# Editing a minibinder against the FMN reductase RutF

The binder studied here covered a patch of FMN reductase (NADH) RutF, from Pseudomonadota, where strands, helices and loops meet. That surface mixes small residues and aromatic rings with charges of both signs.

Target sequence: MTVSETESAVPVDASAYREAMSRLASAVHLITTDGPGGRAGFTASAVCSVSDAPPTLLVCINRAASAYAPLIRNGTLCVNTLGGGHETVAGLFGGRTPMDERFAAGTWRRLRSGAPALTDALVSFDCRIVERHAVGSHDVLYCAVEAVAAAGQADALLYSERRYRTLPRAPRGGSAPAEPARGARAIGARPPEGPVLALRSA

Starting minibinder, 86 residues: MSKRLLEAMLEFVEEQLEDPDEEELKKELKGIREKFKEKGFSEEELDQASTIFLEPDGDFPHEEQDAEDVLRGLRDHIKNFLKRYE

Co-folded model of the target and the binder:
């Protein structure tokens, strides 16, 4: 029975990789920054929780992106996870137009870092860059999360099968905010696999 | 990115800003690699310029944008890189 012995490791070119990645459902984020390097931002899919002790996420950015130089010079950023109705602002921050035009499409406040935080984002993570590693065309930025803010009601914005999708928020009793699940069962809550387990965020 | 490359890229963008036209800009950007090859830039420099001119900032599709706005954004982008040279 040698049918399964065929070469299973086919070389992956960029087209095959992008096709495979298009099957993922991804949250859509705006990464925003302001400071000595100026105000800038871009639309990102590559955001992942790394640890909750201490609170840490990563963000990937193409070094050629217009926001790269300002972001690195500022050293701080806000991750604004988008909700329903944010398709237009997501598109603006993903294009090539001036930053003032992009930021005019939203309403912003400042958290502790001074990075712009979208006031109606599903959630905003206010961050400081603590490590940076180059991988191919991109940097992976490890960011300490120093504050969070959330909108009271927002559907999640996803990107799946090469289109935006809105995921309705799960119903909760009345208008009251949902209580956090004890034991972190609601957010990637799997029993720890061991002390060496790398984080796997959902 | 070298200062020389960034200055040539800026010159191109400023020429296009003198009379922005969406169809002309698309045509010029399609040939941008060859235009810069004729100026004597290396293959690595051609890759760098093409990436900035042709790749959008985000991971997701965006609507077609007005040529003048795109050119102003590219100008700002290139000028930000030039700040390294004071």
């Amino acid at each position: 029975m040698t049918v399964s012995e065929t070469e299973s490791a086919v070389p992956v070119d960029a087209s095959a990789y992008r096709e495979a990645m298009s099957r993922l459902a991804s949250a859509v984020h705006l990464i925003t920054t302001d400071g000595p390097g100026g105000r800038a931002g871009f639309t990102a899919s590559a955001v992942c929780s790394v640890s909750d002790a201490p609170p840490t996420l990563l963000v990937c950015i193409n070094r050629a992106a217009s926001a790269y130089a300002p972001l690195i010079r500022n050293g701080t950023l806000c991750v604004n996870t988008l909700g329903g109705g944010h398709e237009t602002v997501a598109g603006l921050f993903g294009g090539r137009t001036p930053m003032d035009e992009r930021f005019a499409a939203g309403t912003w406040r400042r958290l502790r870092s001074g990075a712009p935080a979208l006031t109606d984002a599903l959630v905003s993570f206010d961050c400081r860059i603590v490590e940076r590693h180059a991988v191919g065309s991109h940097d992976v930025l490890y960011c300490a999360v120093e504050a969070v803010a959330a909108a009271g009601q927002a559907d999640a914005l996803l990107y799946s099968e090469r289109r935006y999708r809105t995921l309705p928020r799960a119903p909760r009793g009345g208008s009251a905010p949902a209580e956090p699940a004890r034991g972190a069962r609601a957010i990637g809550a799997r029993p720890p696999e061991g002390p060496v387990l790398a984080l796997r965020s959902a | 990115m070298s200062k020389r490359l960034l200055e040539a890229m800026l010159e191109f963008v400023e020429e296009q800003l003198e009379d922005p036209d969406e169809e002309e800009l698309k045509k010029e950007l399609k040939g941008i690699r060859e235009k810069f090859k004729e100026k004597g830039f290396s293959e690595e420099e051609l890759d760098q310029a093409s990436t900035i001119f042709l790749e959008p900032d985000g991971d997701f599709p965006h609507e077609e944008q007005d040529a003048e706005d795109v050119l102003r954004g590219l100008r700002d982008h290139i000028k930000n890189f030039l700040k390294r040279y004071e």

All structures and binding effects described here were computed, and none was measured at the bench. Each mutant was made from, and compared with, the best design so far, called the template. Edited positions always belong to the binder.

## Mutant 1

The edit was T to A at position 51, in helix 3. The starting design could not be placed reliably on the target, so the contacts of T51 were unknown.

The edit was predicted to improve binding and was kept. A51 only grazed target A64, so the benefit may have come from removing a branched polar group or from alanine's preference for helices.

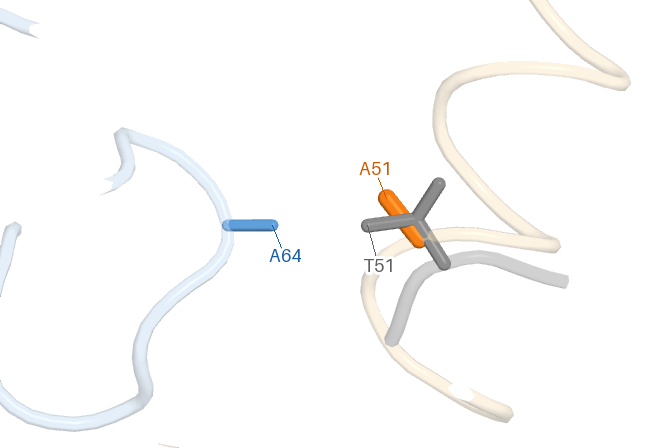
T to A at position 51 beside target A64, with the old side chain gray, the new one orange and the target blue. Here and below, any dashes link polar atoms that lie close in one sampled model; the discussion ignores those that don't recur across predictions.

## Mutant 2

This mutant changed Q to L at position 65, in a loop. Q65 had rested on target T97 and hydrogen-bonded to its backbone.

Predicted binding was far weaker, and the template stayed. No reliable pose emerged, plausibly because a leucine side chain cannot form hydrogen bonds.

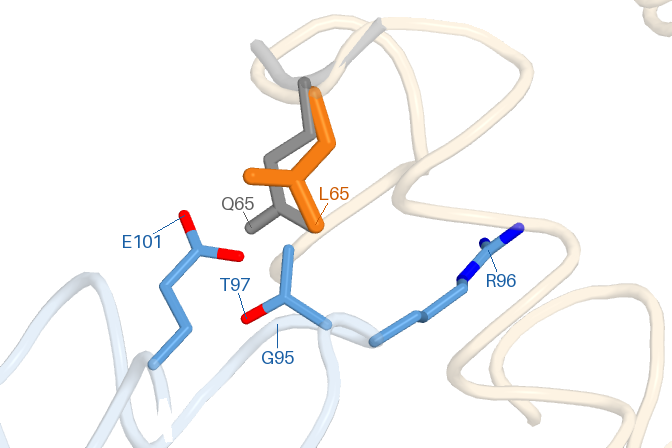
Q to L at position 65, overlaid on the template's pose, with target G95, R96, T97 and E101.

## Mutant 3

Here Q to L at position 65 was paired with F to V at position 81, in helix 4. Q65 had bonded to target T97, while F81 had only brushed target R63.

The pair was predicted to impair binding severely and was dropped. The binder had no dependable placement, but the leucine alone had already caused that, leaving the valine's effect unknown.

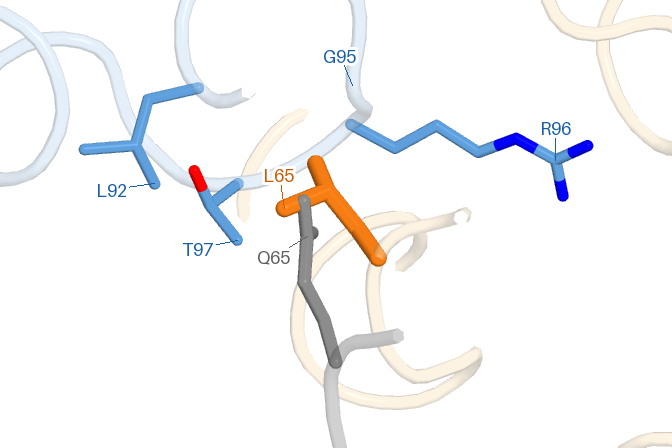
Q to L at position 65, overlaid on the template's pose, with target L92, G95, R96 and T97.

## Mutant 4

The edits were F to E at position 53, in helix 3, and P to V at position 61, in the loop. The backbone of F53 had hydrogen-bonded to target R96, and P61 had lain against target Y159.

Together they were predicted to destabilize the complex greatly, and neither was kept. The pose became uncertain. Losing an aromatic ring, losing proline's rigidity, or both could have been responsible.

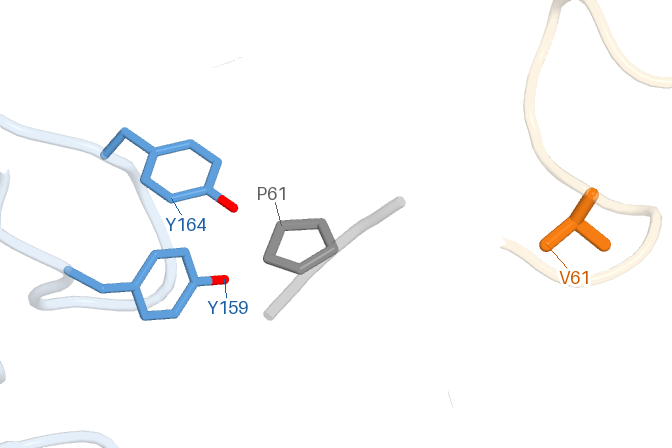
P to V at position 61, overlaid on the template's pose, with target Y159 and Y164.

## Mutant 5

In helix 4, the edit was K to R at position 83. K83 had sat near target R73, another positive charge.

Predicted binding was essentially unchanged, so the template stood. R83 made no lasting target contact. Elsewhere, binder D59 gained packing against target A44, while binder H77 lost a hydrogen bond to the backbone of target A65. Exchanging one positive side chain for another probably altered little.

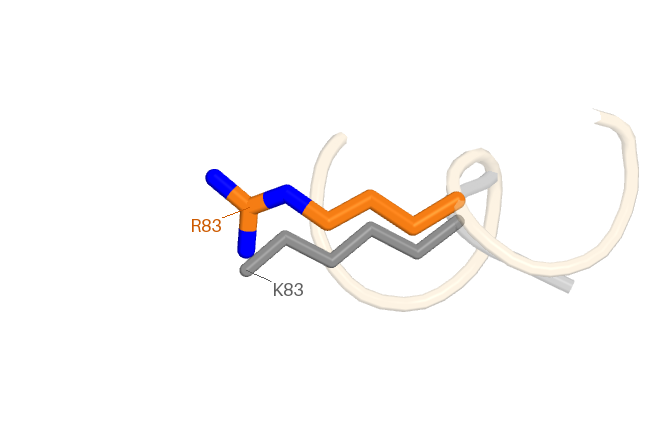
K to R at position 83, with the old binder overlaid on the new pose and no target residue near enough to draw.

## Mutant 6

This mutant changed D to T at position 69, also in helix 4. D69 had touched target T97, with its negative charge close to target E101.

It was predicted to bind more tightly and became the template. T69 still touched target T97, so relief of charge repulsion was the likely reason. Elsewhere, binder F81 settled against target A69, while binder D57 and H77 lost contacts with target A65.

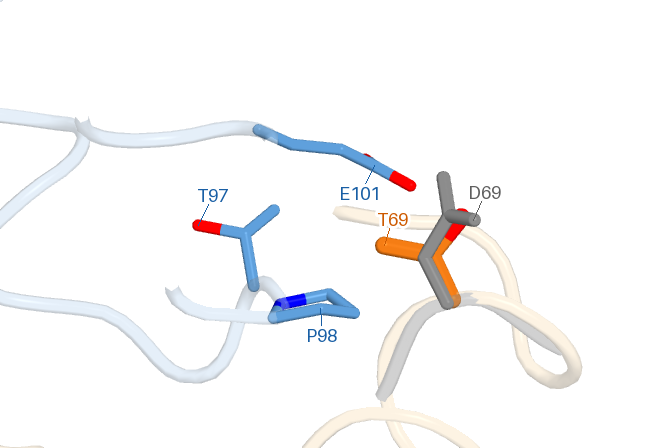
D to T at position 69, with target T97, P98 and E101.

## Mutant 7

Two edits came together: F to L at position 81 and K to I at position 83. F81 had leaned on target A69, and K83 had skimmed target G37 and R73.

Predicted binding was stronger, and both were carried forward. L81 and I83 only lightly touched target A69 and R73, respectively. Binder D59 gained a backbone hydrogen bond with target T43, binder D57 shifted its packing from target G94 to A65, and binder H77 lost contacts. Removing a positive charge near target R73 may have helped, although neither edit was tested alone.

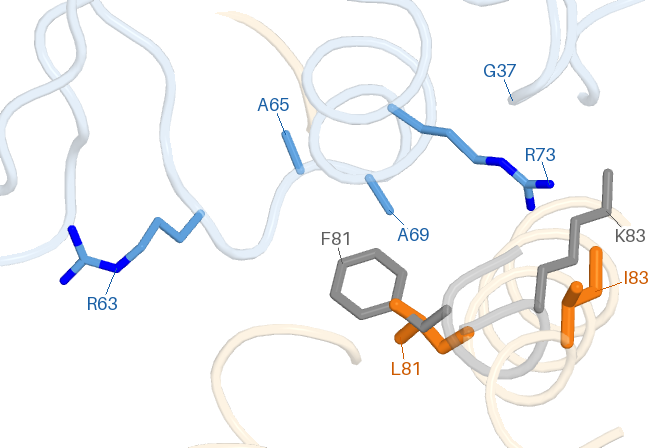
F to L at position 81 and K to I at position 83, with target G37, R63, A65, A69 and R73.

## Mutant 8

The loop received E to L at position 55 and G to P at position 58. E55 had hydrogen-bonded to target N62 and, through its backbone, to target R96. G58 had bonded backbone to backbone with target G94.

The combination was predicted to be harmful and was set aside. L55 lay against target N62 and A64, and P58 against target R18, while binder D57 lost its hydrogen bonds to target S66. Proline lacks a backbone NH and leucine a polar tip, so the new packing probably could not repay the lost bonds.

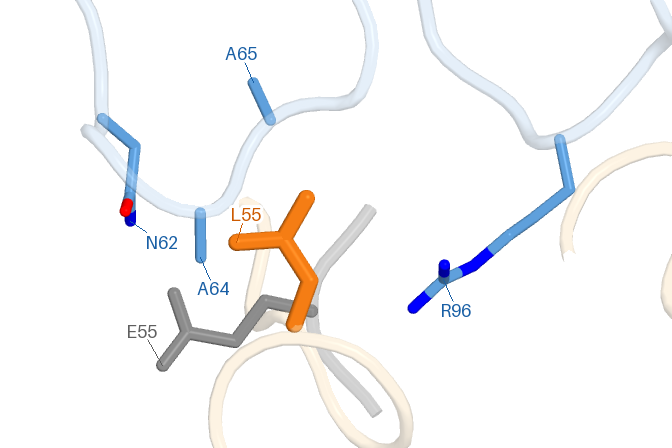
E to L at position 55, with target N62, A64, A65 and R96.

## Mutant 9

The edit was F to R at position 53. In this template, F53 had made only glancing contact with target R96.

The mutant was predicted to bind far more weakly and was discarded. It had no trustworthy pose. So faint a contact hardly explains this, though arginine may have repelled target R96, or the ring may have supported the binder's own fold.

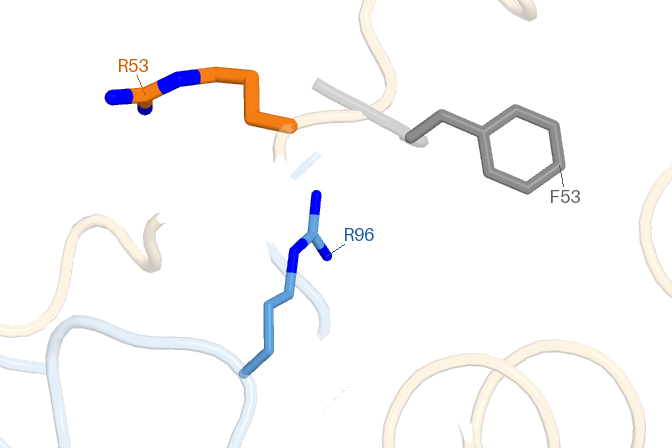
F to R at position 53, overlaid on the template's pose, with target R96.

## Mutant 10

This mutant changed Q to D at position 65. Q65 had rested on target G95 and R96, hydrogen-bonding to the latter's backbone and to target T97.

The edit was predicted to be harmless, but was not adopted. D65 retained only a hydrogen bond to target T97. Given the result with leucine, a polar group reaching that residue seemed to be what mattered.

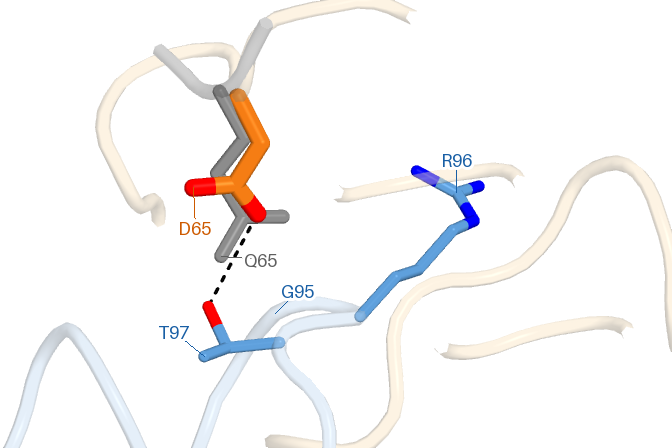
Q to D at position 65, with target G95, R96 and T97.

## Mutant 11

Helix 4 received L to Y at position 74 and R to D at position 84. L74 had pressed against target R96, whereas R84 had no consistent partner on the target.

These edits were predicted to stabilize the complex and entered the template. Y74 kept the contact with target R96, and D84 formed a salt bridge with target R73. Target R96 also gained contacts with binder D57 and H77 while losing binder V70, and the backbone of binder N80 bonded to target R73. Charge pairing is an appealing explanation, but the tyrosine may have contributed too.

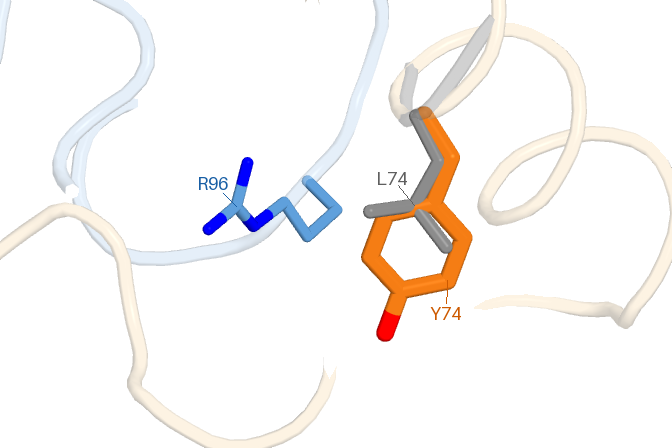
L to Y at position 74, with target R96.

## Mutant 12

In helix 3, the edit was I to Q at position 52. I52 had nestled against target A64, with its backbone hydrogen-bonded to target R96.

Predicted binding was much weaker, so isoleucine stayed. The mutant could not be placed with confidence. Because glutamine offers the same backbone, lost hydrophobic packing was the likelier cause.

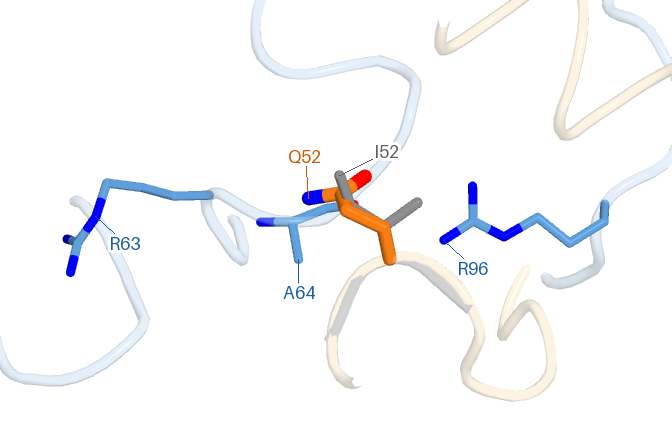
I to Q at position 52, overlaid on the template's pose, with target R63, A64 and R96.

## Mutant 13

This mutant combined Y to F at position 74 with D to E at position 76, both in helix 4. Y74 had lain against target R96, and D76 had just reached target P98.

Predicted binding hardly moved, and the template remained. F74 still met target R96, while E76 touched target P98 and M99 and hydrogen-bonded to the latter's backbone. Target R96 gained contacts with binder F53 and V70 but lost its bonds to binder D57 and H77, so gains and losses may have cancelled.

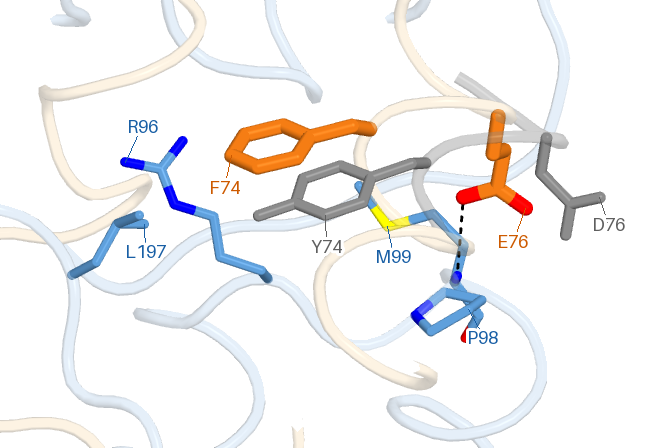
Y to F at position 74 and D to E at position 76, with target R96, P98, M99 and L197.

## Mutant 14

The edit was T to L at position 69, where threonine had touched target T97.

It was predicted to be harmless but no improvement, and threonine was retained. L69 instead met target P98 and E101, and binder Q65 gained a hydrogen bond to the backbone of target T97. The similar showing of two uncharged residues suggested that avoiding negative charge mattered more than shape.

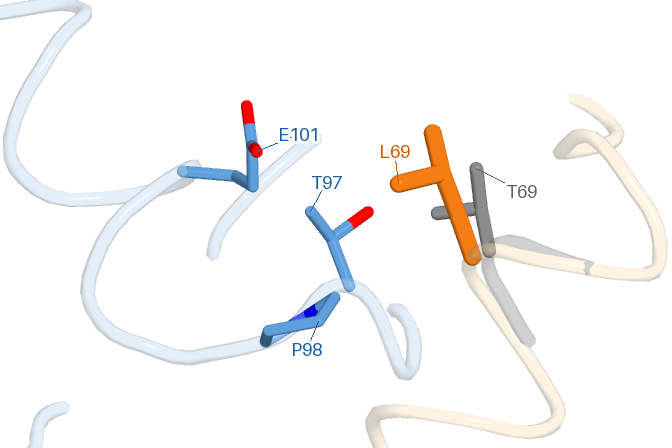
T to L at position 69, with target T97, P98 and E101.

## Mutant 15

The edits were F to W at position 60, in the loop, and H to N at position 77, in helix 4. F60 had sat among target V28, T43, A44, S45, Y159 and Y164. H77 had touched target S66 and hydrogen-bonded to target R96.

The pair was predicted to impair binding greatly and was rejected. W60 kept its neighbors except target Y164, N77 kept only target S66, and binder D57 lost packing against target R96. The larger ring may have fitted poorly, or the missing hydrogen bond may have mattered; the two were not separated.

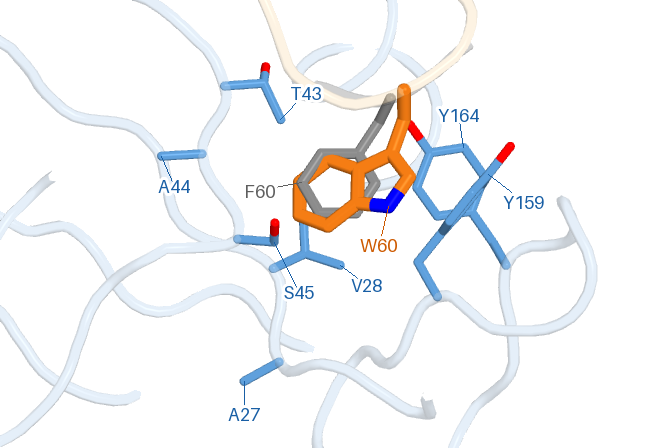
F to W at position 60, with target A27, V28, T43, A44, S45, Y159 and Y164.

## What this target wants from a binder

Mutant 11 was the best design, with far stronger predicted binding than the start and a confidently modelled interface. It carried the new residues A51, T69, Y74, L81, I83 and D84.

Final sequence: MSKRLLEAMLEFVEEQLEDPDEEELKKELKGIREKFKEKGFSEEELDQASAIFLEPDGDFPHEEQDAETVLRGYRDHIKNLLIDYE

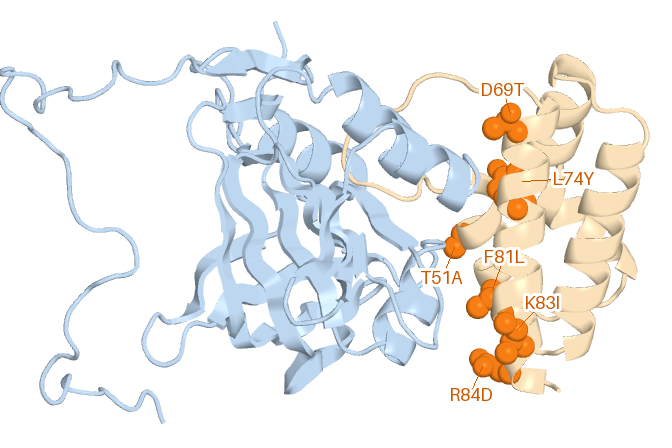
The whole final complex, with the target pale blue, the binder pale orange and side chains that differ from the start as orange spheres.

The binder's loop carried much of the modelled interface. F60 and P61 lay against target Y159 and Y164, while E55, G58 and D59 hydrogen-bonded to target N62, G94 and T43, respectively. Binder D57 formed salt bridges with target R96 and R102.

Around that core, the predictions favored alanine at position 51, hydrophobic residues at 52 and 53, a hydrogen-bonding side chain at 65 and an uncharged one at 69. On the evidence of paired edits, they also favored an aromatic at 74 with an acid at 84, and aliphatic residues at 81 and 83. They disfavored negative charge at 69, glutamine at 52, charge at 53 and replacing the loop's hydrogen bonds with greasy contacts, as well as tryptophan at 60 combined with asparagine at 77.